A binder for this site must cover exposed nonpolar side chains while accommodating the acidic groups and open backbone around them. The target is a chromo domain-containing protein from rosids, possibly a single domain of it, and the binder is a helical minibinder of 94 residues. All structures and binding outcomes here come from computer prediction, and none has been measured experimentally.

Target sequence: MKDLSRDESKRAPITVVTAFDKDVEYILADRVIQKRGVPNYTEYLVKWKGLPDSEVSWERGDTLWQFTEHIQQYKDEDATMTS

Starting binder: QNSSSESEEYSREFKRLYRELKRLQVRVLDIIKSKRLEEFISELIKFFIDRRELVREAKRKGLSDEERLRKLKKLLNKLKEFKKKVEEDEKKEQ

A model of the two together, with the target as the first chain:
């Protein structure tokens, strides 16, 4: 009787967006990525808590689902300056 | 009555320069990372933070559109000077 273990192994590798094993300290910037033949998407420049400043990185918005409050606060602030 | 037109001019210029500042900050980051000038990264991060803090101060204190524009111009000018410093140091790295 091994049906449950097979189901678990098939789900993990393909459909799960892996959670970050680090925390966001600050969202520094955003940019829209425009490539021909690909829908536009937004990346955010992230300063990671406890990591050196040189480790700032651009991350796709859809991979930052753990940090919704940081992202929303950044977006709300930026929108008040451009609208 | 005349003040609304003047305020719109300041607001329009603010939006234009705000977008310029955002693009320039990212451009300087790209230079720093591509040339591995990591000594400048912490100072650049301060510019990103200062931009967000300008927004928060403007809202919290109810700054006029003219004052918002003046503060933005100061920040943009400081970043342009910083970019020159980074570019000069880039030439020394060979």
């Amino acid at each position: 009787m091994k049906d449950l273990s097979r189901d678990e192994s098939k789900r993990a590798p393909i459909t799960v967006v892996t959670a970050f094993d680090k925390d966001v300290e600050y969202i520094l910037a955003d940019r829209v990525i425009q490539k021909r033949g690909v829908p536009n998407y937004t990346e955010y420049l992230v300063k990671w808590k406890g990591l050196p400043d040189s480790e700032v990185s651009w991350e796709r918005g859809d991979t930052l689902w753990q940090f919704t409050e940081h992202i929303q606060q950044y977006k709300d602030e930026d929108a008040t300056m451009t609208s | 009555q005349n003040s609304s037109s003047e305020s719109e001019e300041y607001s329009r210029e603010f939006k234009r320069l705000y977008r310029e500042l955002k693009r320039l900050q990212v451009r300087v980051l790209d230079i720093i990372k591509s040339k591995r000038l990591e000594e400048f990264i912490s100072e650049l991060i301060k510019f990103f933070i200062d931009r967000r803090e300008l927004v928060r101060e403007a809202k919290r204190k109810g700054l006029s559109d003219e004052e918002r524009l003046r503060k933005l111009k100061k920040l943009l000018n400081k970043l342009k000077e910083f970019k020159k410093k980074v570019e000069e140091d880039e030439k020394k790295e060979q």

The binder initially lays its first two helices across the target's strand residues Y26 to D30, L45 and W58, the loop around D53, and a helix running through Y74, E77, D78 and M81. Each candidate makes a pair of swaps in the running best, at first the starting binder, so an outcome belongs to the pair.

## Candidate 1

With K15F and S42H, the binder is predicted to bind worse. In helix 1, K15 lies against target T82 and S83 and hydrogen-bonds to the S83 backbone, whereas phenylalanine has no donor and rests on M81 and T82. In helix 2, histidine keeps serine's hydrogen bond to target D53. Neither swap is retained.

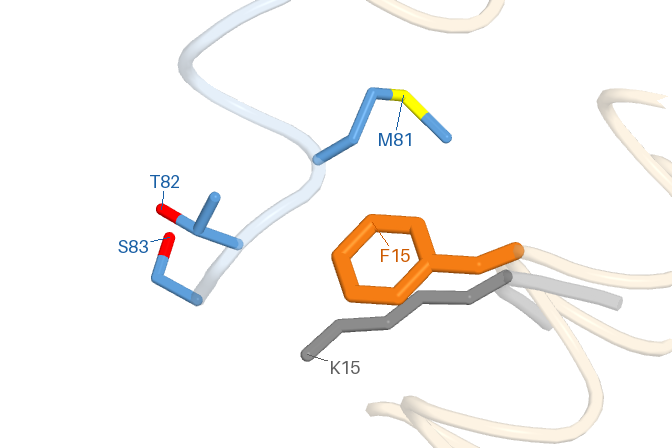
K15F beside target M81, T82 and S83, with the old side chain gray, the new one orange and target residues blue. The close-ups each come from a single predicted structure, whose polar contacts are dashed; the text follows the consensus of the predictions, so the two can differ.

## Candidate 2

E38T with R52N gives a poorer predicted binder. Binder E38 only grazes target S54, so threonine has little contact to lose. R52, in helix 2, lies on target Y26 and Y74, bonds to the I27 backbone and forms a salt bridge with E77. The short, neutral asparagine hardly reaches this surface, a plausible contribution to the decline.

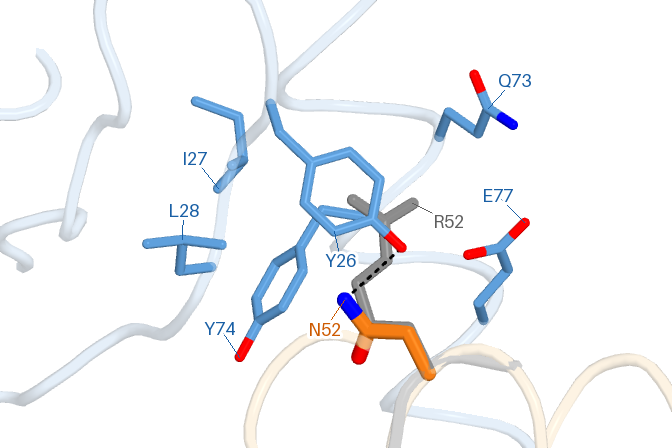
R52N with target Y26, I27, L28, Y74 and E77.

## Candidate 3

K22R and I45L together are predicted to weaken binding. Arginine preserves the salt bridges from helix 1 to target D30 and D78. At binder position 45 in helix 2, leucine still meets target D53 and V56 but loses L28, suggesting that side-chain branching matters even at equal size.

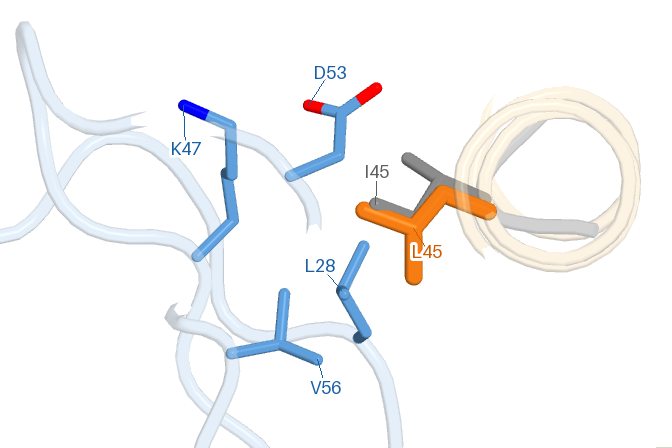
I45L among target L28, K47, D53 and V56.

## Candidate 4

The candidate carrying Y18S and F48V is predicted to bind far worse. Y18, in helix 1, hydrogen-bonds to target D78 and covers M81 and T82, of which serine keeps only M81. F48, in helix 2, spans target L28, A29 and L45, while valine reaches only L28. Binder I45 and R52 also lose packing, so shrinking both rings appears to loosen the wider interface.

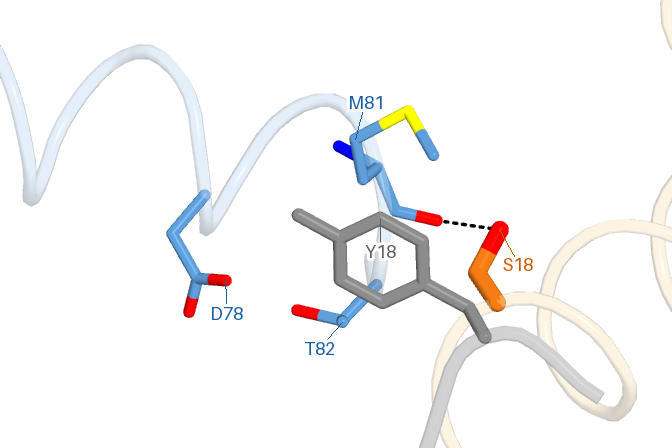
Y18S facing target D78, M81 and T82.

## Candidate 5

I41N and R52M leave predicted binding about the same. Asparagine meets target D53 and S54 as isoleucine does. Methionine stays against target Y26 but gives up Y74, the I27 backbone bond and the E77 salt bridge. Those polar interactions therefore seem dispensable in this pairing, perhaps because a long, flexible chain still covers Y26. The starting binder remains the running best.

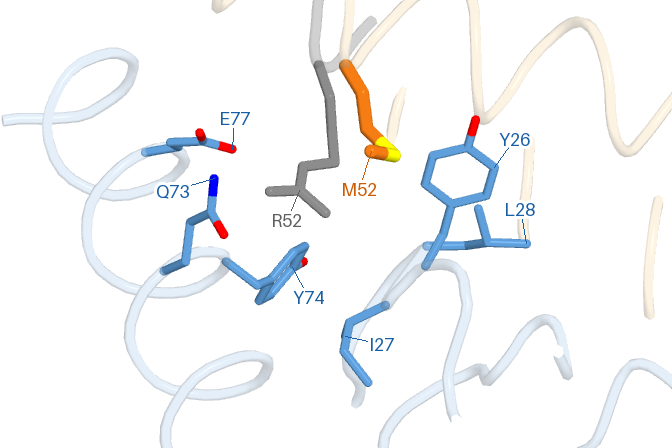
R52M near target Y26, I27, Y74 and E77.

## Candidate 6

Combining K15L with Y18I yields a poorer predicted binder. Leucine keeps only target T82, and isoleucine only M81. Neither side chain can hydrogen-bond, so the links to the target's S83 backbone and D78 disappear. Binder R52 also releases target I27 and Y74, though it settles against E77.

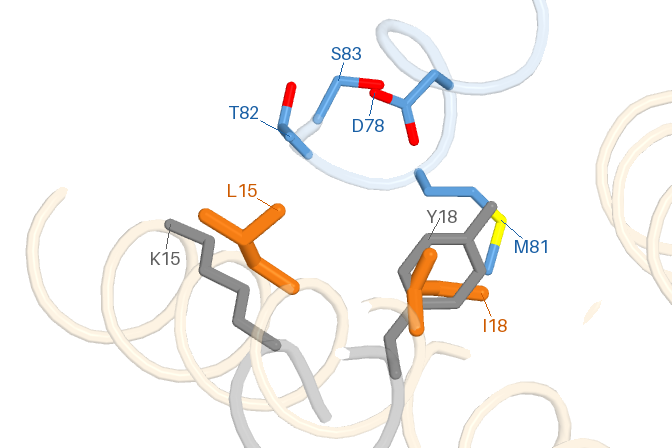
K15L and Y18I alongside target D78, M81, T82 and S83.

## Candidate 7

K33V plus I45A is predicted to weaken binding greatly. K33, in helix 1, donates hydrogen bonds to the backbone of target S54 and V56, while valine makes no lasting contact. Alanine retains target V56 but not L28 or D53. Binder V26 and L29 also come away from target W58 and L45, respectively, suggesting that the swapped residues help seat this end of the binder.

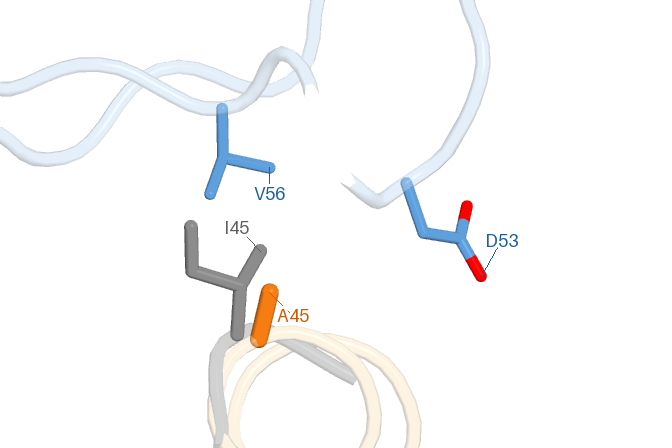
I45A with target D53 and V56, the old binder superimposed on the new pose.

## Candidate 8

With K15E and K33R, predicted binding is essentially unchanged. Glutamate touches target T82 and loses S83, while arginine preserves the backbone bonds to target S54 and V56. Binder R56 gains a hydrogen bond to target Y26. Unless these changes compensate, neither the positive charge at binder position 15 nor its S83 contact appears essential. The swaps are not carried forward.

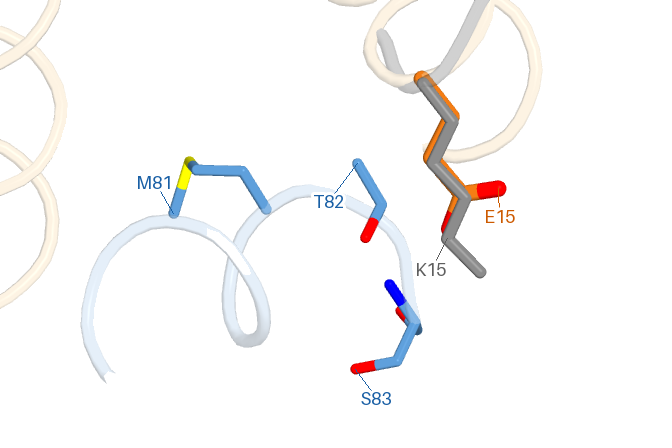
K15E next to target M81, T82 and S83.

## Candidate 9

The K15A and I49T candidate is predicted to bind worse. Alanine retains only target T82. Threonine, in helix 2, still meets target Y26 but offers the ring less nonpolar surface than isoleucine. Nearby, binder I45 loses target L28 and binder R52 loses I27 and Y74, which may indicate a looser fit along the strand.

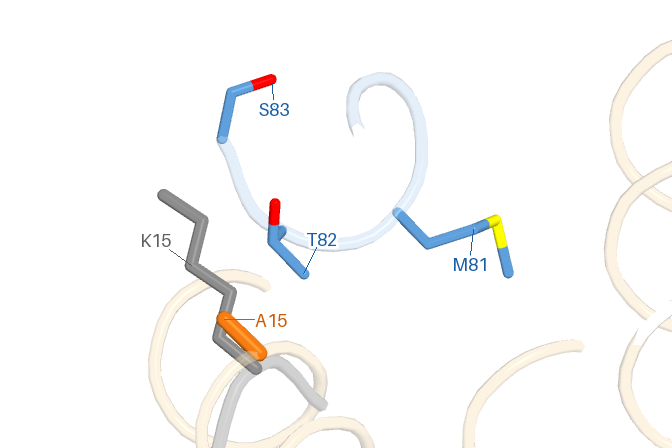
K15A opposite target M81, T82 and S83.

## Candidate 10

K22N and F48Y make a poorer predicted binder. Asparagine cannot replace lysine's salt bridges to target D30 and D78 and has no stable contact. Tyrosine keeps phenylalanine's packing on target L28, A29 and L45, but brings a hydroxyl to a nonpolar patch. Lost charge pairing and added polarity could both contribute.

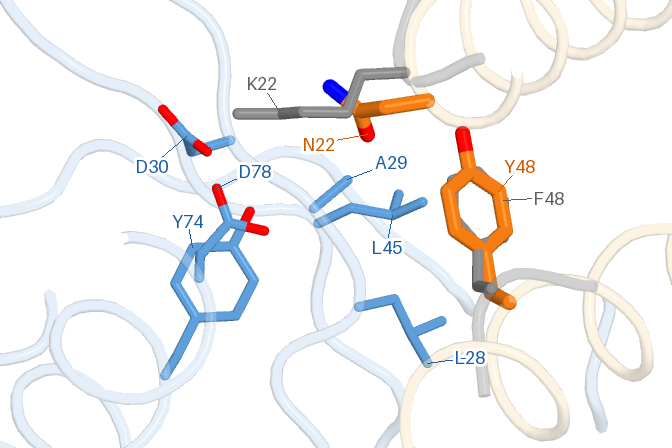
F48Y and K22N with target L28, A29, D30, L45, Y74 and D78.

## Candidate 11

Given F48E and I49T, the binder is predicted to bind much worse. Glutamate touches only target L28, and threonine scarcely meets Y26. Placing a carboxylate against nonpolar residues probably carries a steep cost in lost hydration. A new salt bridge from binder D30 to target R31 does not rescue the pair.

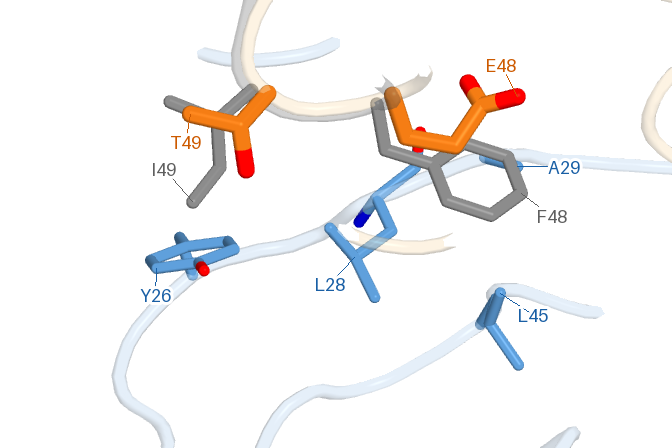
F48E and I49T over target Y26, L28, A29 and L45.

## Candidate 12

F14Y with R51Y has no clear effect on predicted binding. Either ring at position 14, in helix 1, lies on target M81. In helix 2, tyrosine forfeits R51's bond to the target L28 backbone and its salt bridge with D78. Binder A58 and R68 gain contact with target M81 as binder Y18 loses it, so redistributed packing may offset the losses. The running best stands.

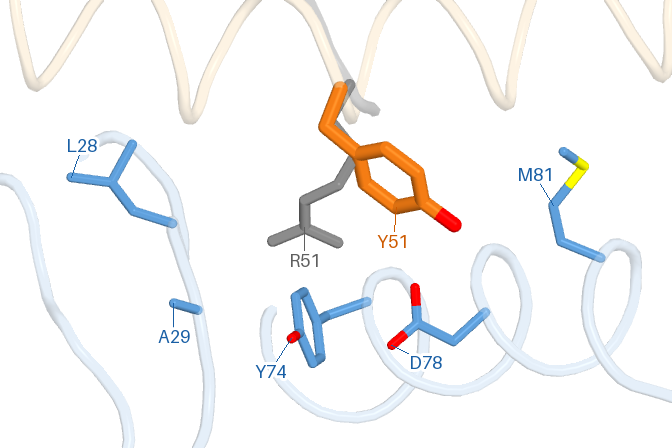
R51Y near target L28, A29, Y74, D78 and M81.

## Candidate 13

I49W and R52Y produce a far poorer predicted binder. The original helix 2 residues both lie on target Y26, and R52 also engages I27, Y74 and E77. The candidate cannot be placed reliably on the target, so its contacts offer no explanation. Crowding by the large, neighboring rings is only a possibility.

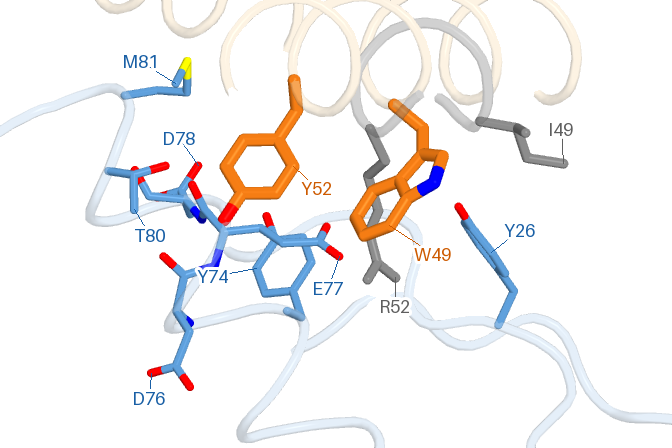
R52Y and I49W near target Y26, Y74, E77 and D78, the variant superimposed on the earlier design's pose.

## Candidate 14

Y18R alongside F48Y is predicted to weaken binding sharply. Arginine forms a salt bridge with target D78 and still covers M81 and T82, while tyrosine keeps target L28, A29 and L45. Binder K15 loses packing on target T82, and binder R52 loses I27 and Y74. These changes hardly explain so large a decline, but a salt bridge evidently does not guarantee a good substitute for the Y18 ring.

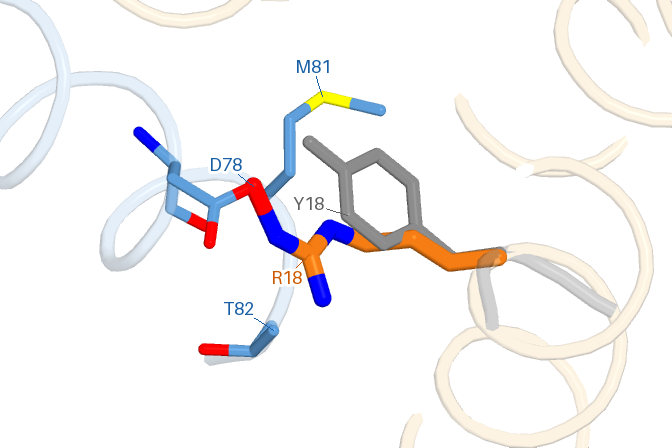
Y18R against target D78, M81 and T82.

## Candidate 15

The pair K15M and E53N is predicted to bind worse. Methionine keeps target T82 without S83, and asparagine drops the faint contact between binder E53 and target Y26. Binder R52 also leaves Y26. Since K15E loses S83 without a net penalty, that loss alone is an unlikely explanation; this exposed edge may simply prefer a polar side chain.

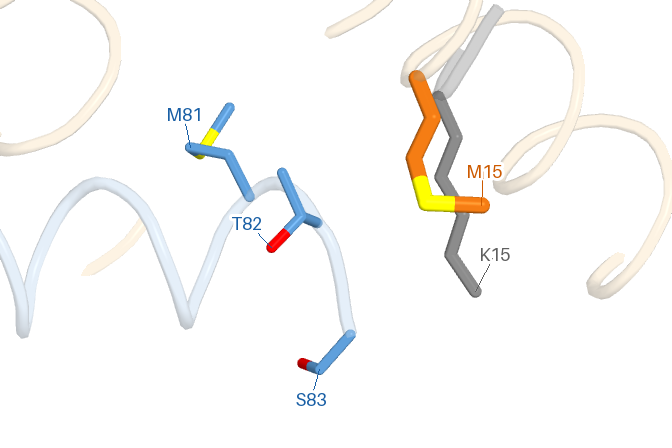
K15M by target M81, T82 and S83.

## Candidate 16

K22L and R52K are predicted to weaken binding. Leucine only skims target A29, D30 and D78, with no salt bridge. Lysine at position 52 keeps the E77 bridge but trades target Y26, Y74 and the I27 backbone for L28. Binder Y18 also loses its bond to target D78, so this acidic patch probably ends up poorly partnered.

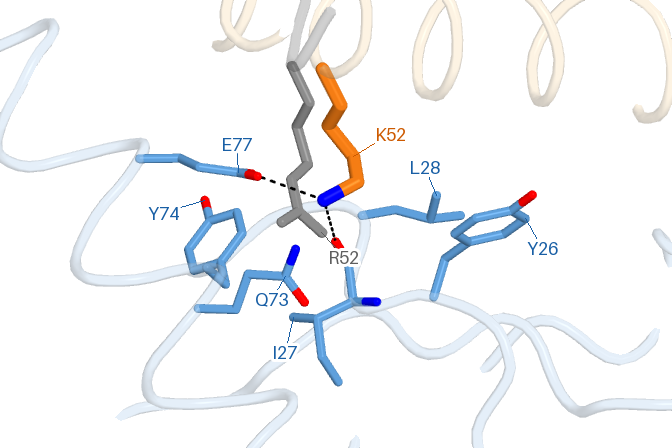
R52K amid target Y26, I27, L28, Y74 and E77.

## Candidate 17

With F48L and V55G, the binder is predicted to bind better. Leucine keeps target L28 but not A29 or L45. Glycine, in helix 2, abandons valine's packing on target E77 and only brushes M81. Meanwhile, binder I49 gains target L28, and binder D30 forms a salt bridge with target R31. Less bulk may let the helices settle more favorably. Valine and glutamate at position 48 also touch only L28 yet occur in much poorer predicted binders, so leucine's shape and nonpolar character, or the partner swap, presumably matter. This candidate becomes the running best.

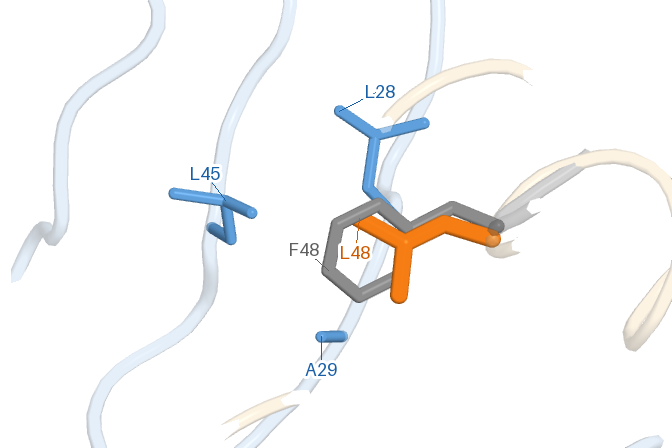
F48L facing target L28, A29 and L45.

## Candidate 18

Adding Y18L and R56F to the new running best gives a much poorer predicted binder. Leucine loses target D78 and M81 and barely reaches T82. Phenylalanine, in helix 2, stays against target E77 but cannot reproduce arginine's salt bridge. Binder K15, R51 and R52 lose contacts too. Offering nonpolar groups to both acids probably contributes, and the swaps are dropped.

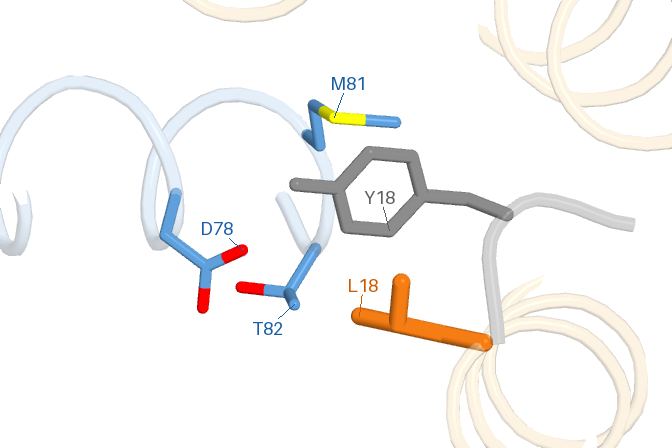
Y18L beside target D78, M81 and T82.

## Candidate 19

F14M and I49L, added to the F48L and V55G design, are predicted to strengthen binding. Methionine keeps target M81, and leucine keeps Y26 and L28. Binder L54 and the helix 3 residue R68 now close on M81, with R68 also bonding to the target T80 backbone, while binder R52 and E53 release target Y26. Fuller enclosure of M81 may explain the gain, though neither swap can be credited alone. Both are retained.

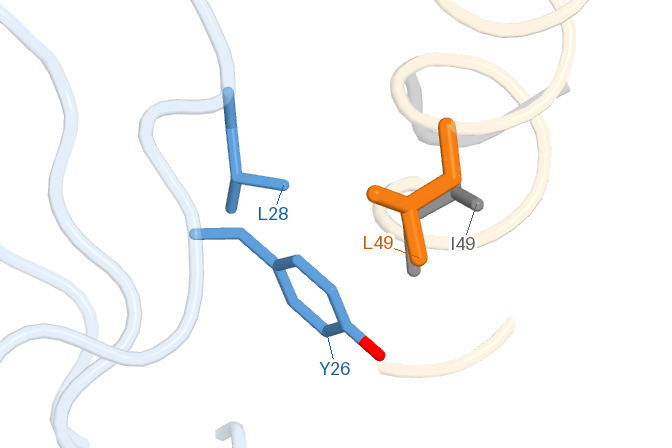
I49L against target Y26 and L28.

## The resulting design

The overall best carries F14M, F48L, I49L and V55G. It is predicted to bind far better than the starting binder, and its interface is modelled with confidence.

Final binder: QNSSSESEEYSREMKRLYRELKRLQVRVLDIIKSKRLEEFISELIKFLLDRRELGREAKRKGLSDEERLRKLKKLLNKLKEFKKKVEEDEKKEQ

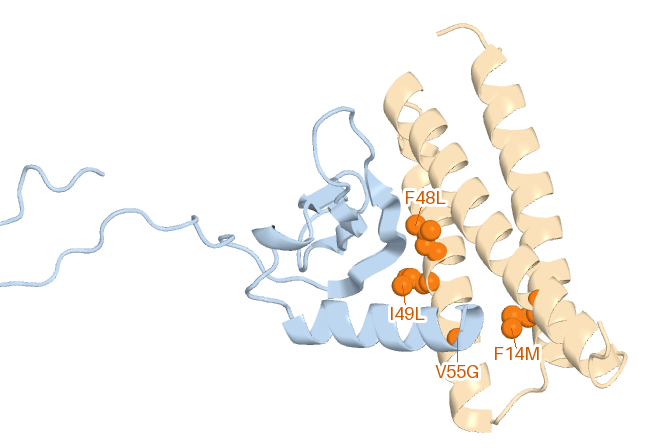
The final complex, with the target pale blue, the binder pale orange and side chains that differ from the start as orange spheres.

## What the target wants

The predictions favor a close-fitting aliphatic core, with binder I45, L48 and L49 on target L28, and L49 also covering Y26. Binder V26 and L29 cover target W58, while M14, L54 and L72 help surround target M81. A small residue at binder position 55 accompanies the favored leucine at 48.

Around this core, the predictions favor tyrosine at binder position 18, pairing a ring over target M81 and T82 with a hydroxyl for D78. Every candidate that replaces Y18, or the K22 that bridges target D30 and D78, is a poorer predicted binder, although each has a second swap. Lysine or arginine at binder position 33 suits the target's loop backbone. Binder R52 and R56 complement target E77, with methionine tolerated at 52 in one pairing, and position 15 appears to prefer a charged residue of either sign.

The predictions disfavor shrinking binder I45, placing polar groups at 48 or 49, and introducing large rings at 49 and 52 together. Across this site, they appear to reward side chains that fit jointly more than any single added salt bridge.